Designing a minibinder against a Corynebacterium winged helix-turn-helix regulator

An arginine stood out at this site, its positive charge carried on a loop just ahead of a helix. It belonged to the target, a winged helix-turn-helix transcriptional regulator from Corynebacterium, which was paired with a 63-residue minibinder.

Target sequence: MKAFVDPDLSGGIITPSALTQGQLNSGSATRSFTAQNLLKEIADRWVVLILMSVADGGKRYGEIQAMVEGISQKVLSQRLATLTRLGMLTRTSHPETPPRVVYALTEMGESAVPSARALMNWVEEQAAQ

Starting binder sequence: MSREEILKSVYESMKEKIEEQKKENGGIIPEEDIYKLMAQYALQEYGLPEIFTEEEIVKEFAQ

The two are predicted to dock like this:
């Protein structure tokens, strides 16, 4: 297994096996993943926009679609499923008539919001120049 | 709650949106395709794919 150096870690070396073991089981909801696999799953603009849409509270599918302009039903469904599988969202079905389904941030998802917001702020600053 | 009661409640919740789409897209998209789009939306909005097929919902939306 190859070791690699993360340039954002002063003096540290991160190996893939260290990222895989242990930390993902300490209260995480569902799945183990490596940093590269997590990045691959969440590194697109739709994930960033979806996380921001639910940052102030859980939302229904149609509310998220309205907040994330231009997203198709297919893409939204796929990204919500991915974020739920990764443990970044909960999907709760309330047994009303008709059922009410709400997507909300988990603790893990909450922890990503400041980073998503910082990226969007930087993007907006560049576009305003 | 029976399947029929759920399906009727889905229609009642969706009927304003269906009518808006028919007004905005009538003459652009066949009416049957509007019902298909709204059925697909309802499957996701109400978490229904394990309960209903798209065709069942389309039939309910079209009467």

All structures and outcomes here came from computing and comparing predicted interfaces, and none was measured.

The arginine, target R60, began in a salt bridge with E45 of the binder's second helix. From that helix, Y41 lay against target Y61 and G62, and Q44 against target Y61 and S77. A target loop supplied the rest: T97 met binder M1 and S9, P98 met binder V10, S13 and Y46, and P99 met binder Y46 and L48. Each mutant was made from, and compared with, the best design so far, called the baseline.

1. E45L was predicted to bind far worse than the baseline. The glutamate had rested against target R60, paired with its charge and hydrogen-bonded to the backbone of target G62. Leucine could make neither polar interaction, which probably explained why the binder could no longer be placed reliably. E45 stayed.

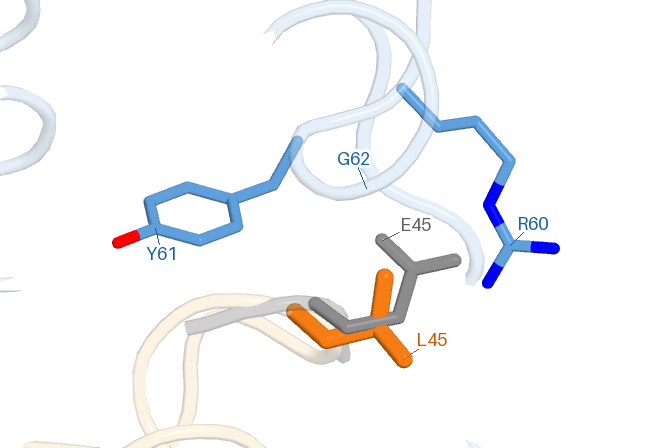
E45L beside target R60, Y61 and G62, with the old side chain in gray, the new one in orange and target residues in blue. These views use one predicted model apiece and draw its polar contacts as dashes; the description keeps to bonds found in a majority of the models.

2. Introducing S9F gave a steep decline in predicted binding. The small serine in the binder's first helix had sat against target T97, whereas the phenylalanine mutant had no convincing docked position. There may have been too little room for a ring beside the target loop, and S9 was kept.

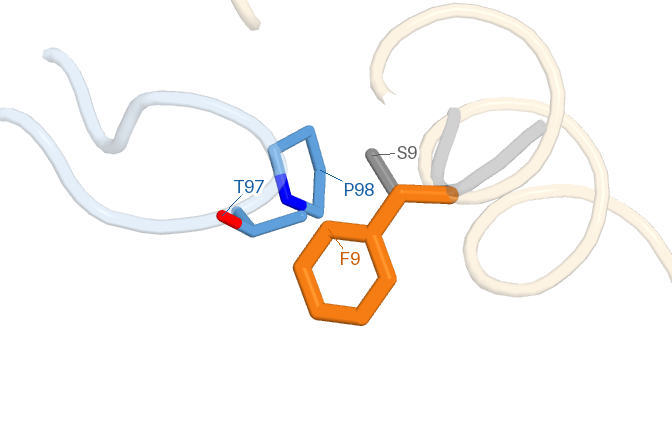
S9F, laid onto the earlier design's pose, with target T97 and P98.

3. S9Y was likely detrimental to binding, judged against the baseline model. Tyrosine offered a hydroxyl, as serine had beside target T97, but at the far end of a large ring, and the binding arrangement again became uncertain. The loss was milder than with phenylalanine, though both rejected mutants suggested that bulk was unwelcome here.

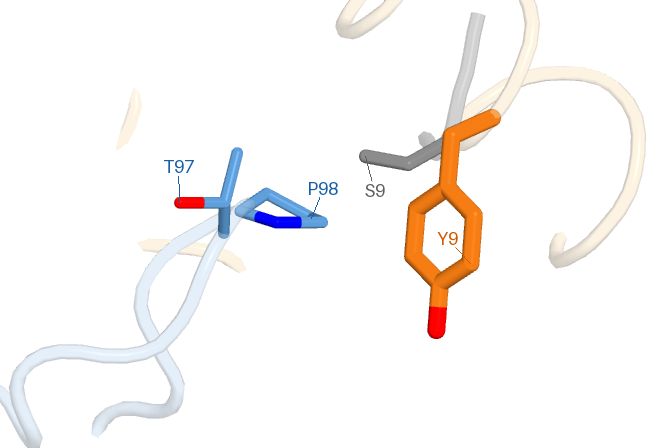
S9Y near target T97 and P98.

4. As a result of Y41F, predicted affinity was gained. This second-helix position lay against target Y61 and G62 with either ring, so the contacts did not explain the gain. Glycine leaves backbone exposed for a flat side chain to cover, and that packing evidently did not require the hydroxyl. Y41F was carried forward.

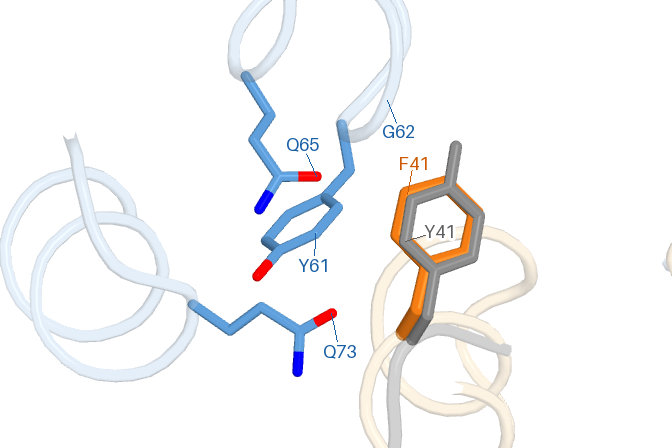
Y41F with target Y61, G62, Q65 and Q73.

5. Against the new baseline, E45V was computed to be far worse. Here the glutamate had bridged to target R60 and hydrogen-bonded to the backbone of both Y61 and G62, while valine left no dependable complex. Short, branched and nonpolar, it presumably could satisfy neither the arginine nor the backbone, and it was dropped.

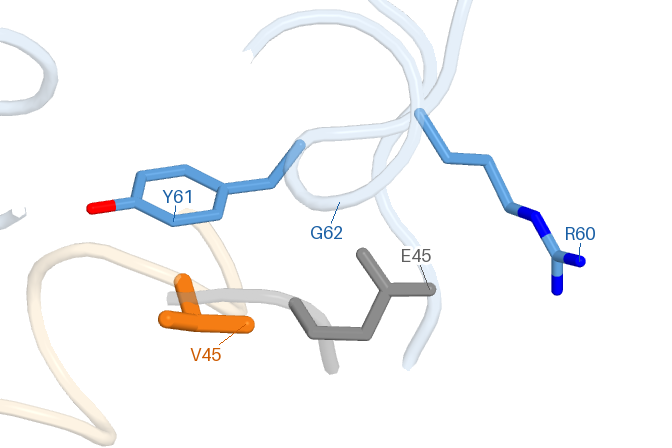
E45V with target R60, Y61 and G62.

6. Putting in Y46W produced a large fall in modelled binding. At the end of the binder's second helix, tryptophan covered target P98 and P99 as tyrosine had, and binder S9 even gained a hydrogen bond to the backbone of target T97. The contacts therefore did not account for the loss. Aromatic rings generally stack well on proline, but the larger indole may have fitted awkwardly. Y46 remained.

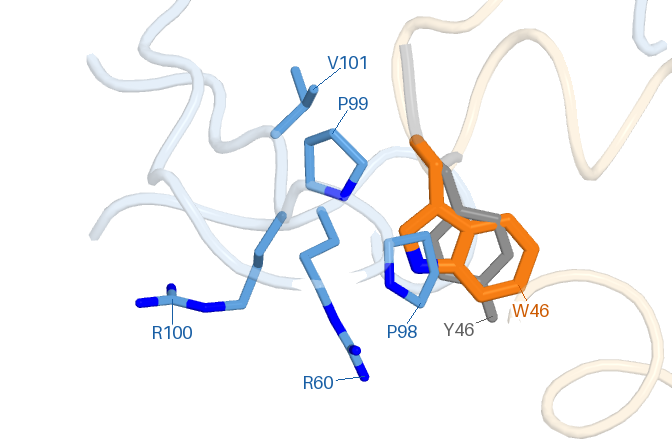
Y46W with target R60, P98, P99, R100 and V101.

7. F41L was expected to be strongly detrimental relative to the baseline. Phenylalanine had covered target Y61 and G62, but with leucine the binder's position was unresolved. Hydrophobicity alone seemed insufficient, perhaps because this patch called for the broad, flat face of a ring. F41 was retained.

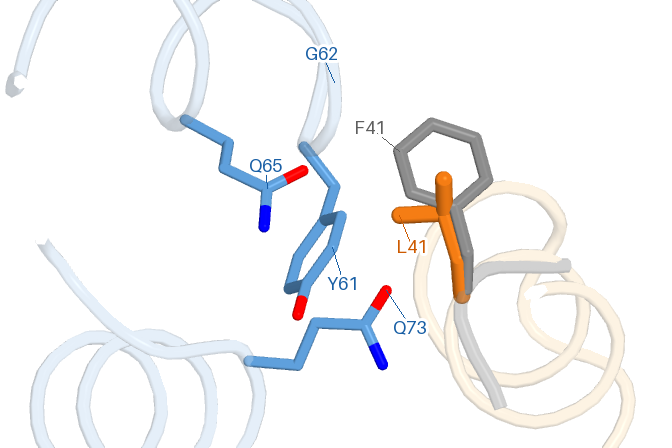
F41L, superimposed on the earlier design's pose, with target Y61, G62, Q65 and Q73.

8. With E45D, predicted affinity was lost. Aspartate preserved the salt bridge to target R60 and the hydrogen bonds to the Y61 and G62 backbone, but it leaned on Y61 instead of R60, and binder Y46 lost contact with target P99. An acid shorter by one methylene may have reached its partners only at some cost to nearby packing. It did less harm than leucine or valine, but glutamate stayed.

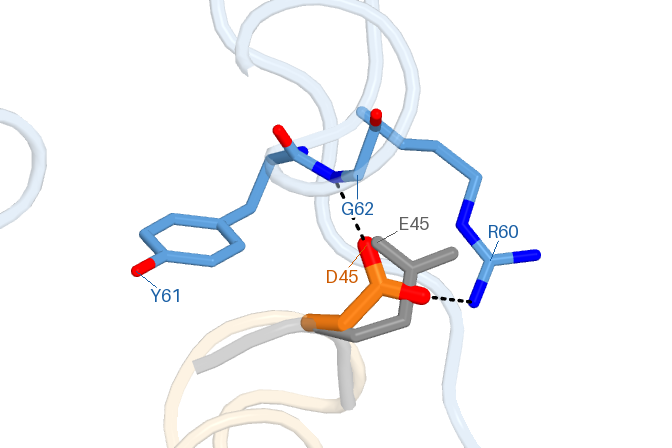
E45D beside target R60, Y61 and G62.

9. V10D came out far worse than the baseline in the prediction. Valine, in the first helix, had made a nonpolar contact with target P98, and the aspartate mutant could not be docked with any certainty. Shielding a charge from water against a proline ring was a plausible penalty, and the binder's own packing might also have suffered. V10 was kept.

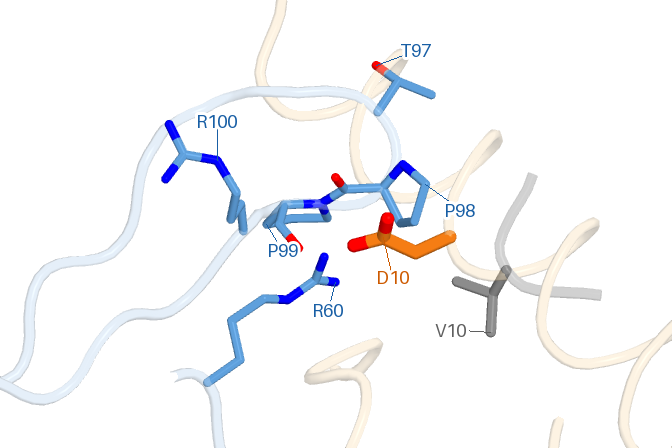
V10D, laid onto the earlier design's pose, with target R60 and T97 through R100.

10. Introducing M1P brought an improvement in predicted binding. Methionine at the binder's N-terminus had rested on target T97, which proline only grazed, and binder Y46 lost its contact with target P99. These changes offered no clear reason for a gain, although a stiffer terminus might have helped. M1P joined Y41F in the baseline.

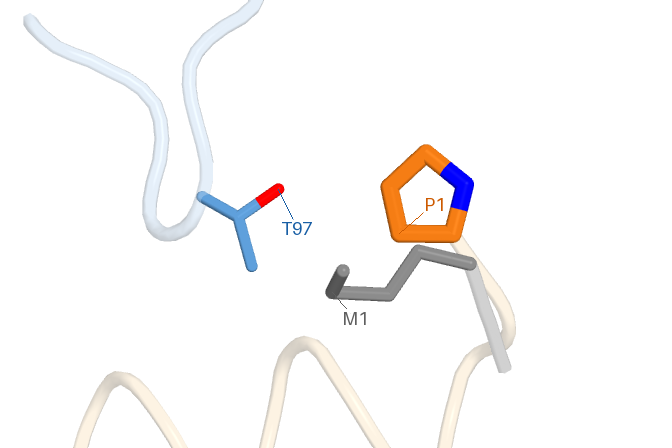
M1P near target T97.

11. E45F was predicted to be highly detrimental to binding. The ring lay against target R60 and G62 and, as the binder shifted position, against target D6, D8 and L9, while binder Y46 regained target P99. The salt bridge and backbone hydrogen bond were gone, however, and wider packing apparently could not replace them. The mutation was discarded.

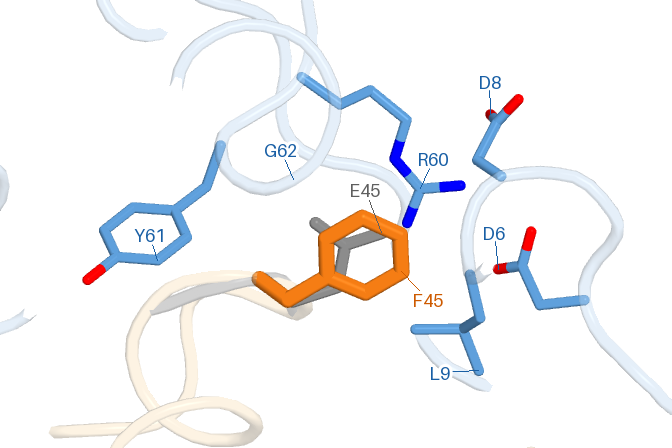
E45F, with the old binder laid onto the new pose, among target D6, D8, L9, R60, Y61 and G62.

12. As a result of P49E, the binder gained computed affinity. The proline, in the loop after the second helix, had made no consistent contact with the target. Glutamate formed a salt bridge with R91 on a target strand, and binder Y46 again reached target P99. The added charge pair was the likeliest cause, though removing proline could also have relaxed the loop. P49E was carried forward with M1P+Y41F.

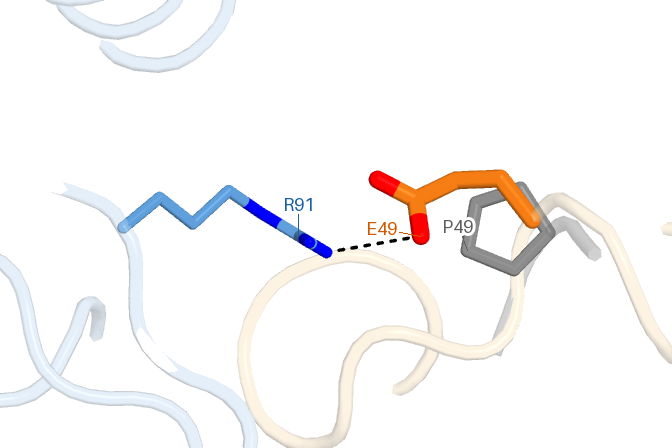
P49E with target R91.

13. Compared with this baseline, E45Y was modelled as far worse. Tyrosine hydrogen-bonded to target R60 and lay against R60, Y61 and G62, and the backbone of binder F41 gained a hydrogen bond to target Q73. A neutral hydrogen bond nevertheless seemed a poor substitute for glutamate's charge pair and its hold on the G62 backbone. E45 remained.

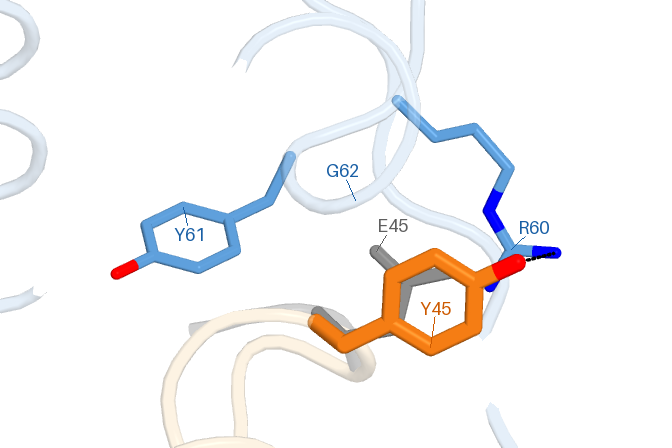
E45Y beside target R60, Y61 and G62.

14. Introducing Y46R led to a decline in expected binding. Arginine kept tyrosine's contacts with target P98 and P99 and added a hydrogen bond to the P99 backbone. Binder S9 also reached target P98, and the binder's F41 backbone bonded to target Q73. But the new positive charge sat close to target R60, and repulsion may have outweighed these additions. Tyrosine was kept.

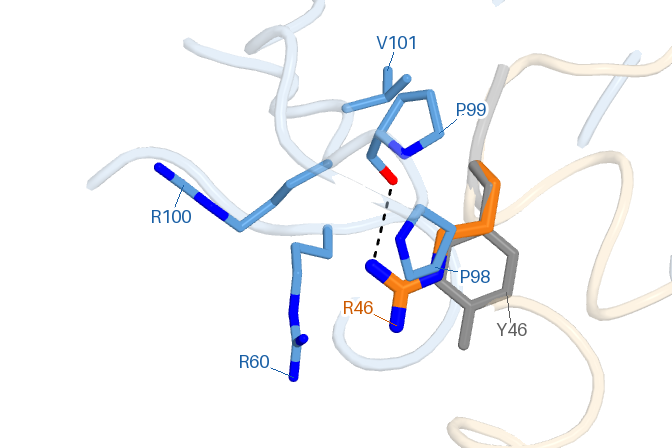
Y46R with target R60, P98, P99, R100 and V101.

15. E45K was, by prediction, severely detrimental relative to the baseline. A positive side chain replaced the acid that had paired with target R60 and bonded to the G62 backbone, and no trustworthy bound arrangement emerged. Lysine probably repelled the arginine, and it could not accept a backbone hydrogen bond. The baseline stood.

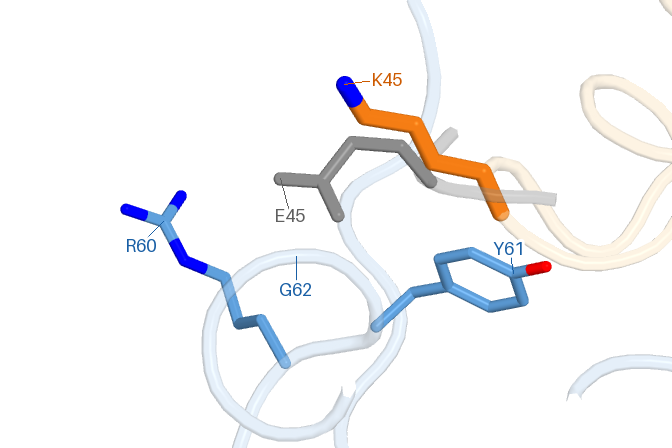
E45K near target R60, Y61 and G62.

16. With F41Y, predicted affinity was neither gained nor lost to any clear degree. The restored tyrosine covered target Y61 and G62 just as phenylalanine had. The earlier advantage of phenylalanine thus did not reappear alongside M1P+P49E, suggesting that the hydroxyl's effect was modest or depended on the rest of the binder. F41 stayed.

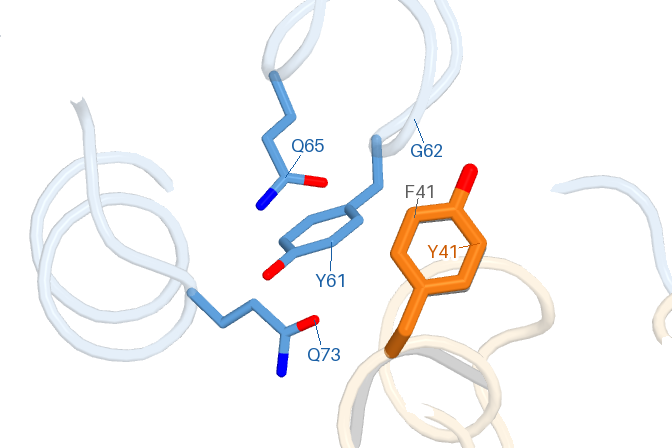
F41Y with target Y61, G62, Q65 and Q73.

17. F41I was computed to bind far worse than the baseline. Isoleucine still met target Y61 but exchanged G62 for Q73, which binder Q40 now touched too. As with leucine, an aliphatic side chain seemed unable to replace a ring over the glycine, and branching close to the backbone may also have strained the helix. It was not adopted.

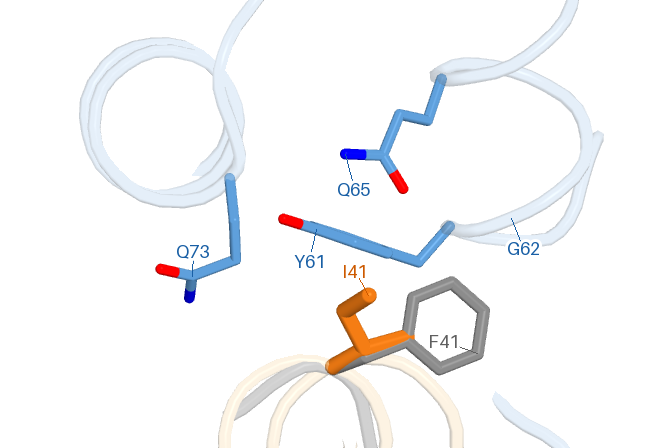
F41I beside target Y61, G62, Q65 and Q73.

18. Introducing S13A gave no appreciable shift in predicted binding. By now this first-helix serine only brushed target P98, and alanine did the same, so the hydroxyl appeared dispensable. Binder Y46 lost its contact with target P99 without evident cost. The baseline kept S13.

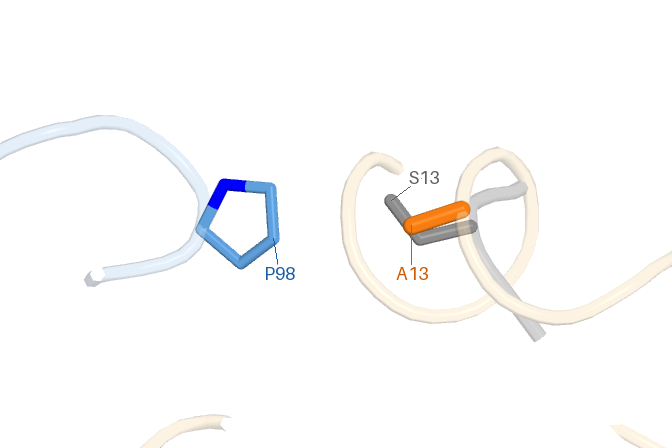
S13A near target P98.

The best design overall was M1P+Y41F+P49E, which had a confidently modelled interface and was predicted to bind far better than the starting binder.

Final binder sequence: PSREEILKSVYESMKEKIEEQKKENGGIIPEEDIYKLMAQFALQEYGLEEIFTEEEIVKEFAQ

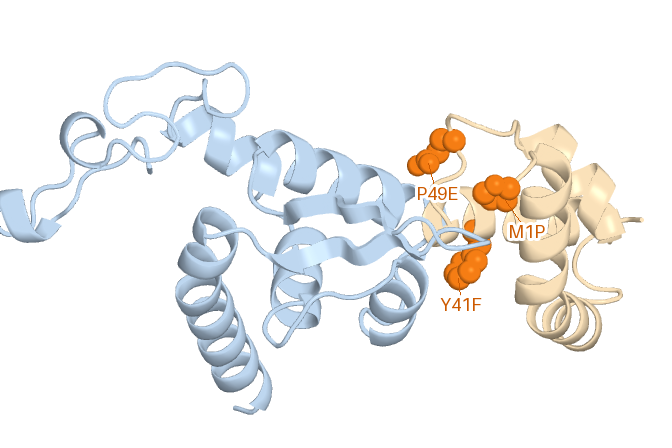
The whole final complex, with the target in pale blue, the binder in pale orange and the side chains that differ from the start as orange spheres.

For this target, the predictions favored a glutamate at binder position 45, long enough to lie along target R60 while pairing with its charge and bonding to the G62 backbone. They favored a second glutamate at position 49, facing target R91. Binder position 41 needed an aromatic ring over target Y61 and G62, with phenylalanine at least as good as tyrosine, and position 46 did best with tyrosine against target P98 and P99.

Around that core, the predictions preferred the binder's small S9 beside target T97, its nonpolar V10 and a proline at position 1, while position 13 accepted serine or alanine. Binder Q44 against target Y61 and S77, binder L48 against target P99, and a hydrogen bond from the binder's L37 backbone to target Q73 completed the interface, though none was tested by mutation. The changes to avoid, by these predictions, were removing, reversing or shortening the acid at 45, aliphatic residues at 41, tryptophan or a positive charge at 46, bulky rings at 9 and an acid at 10.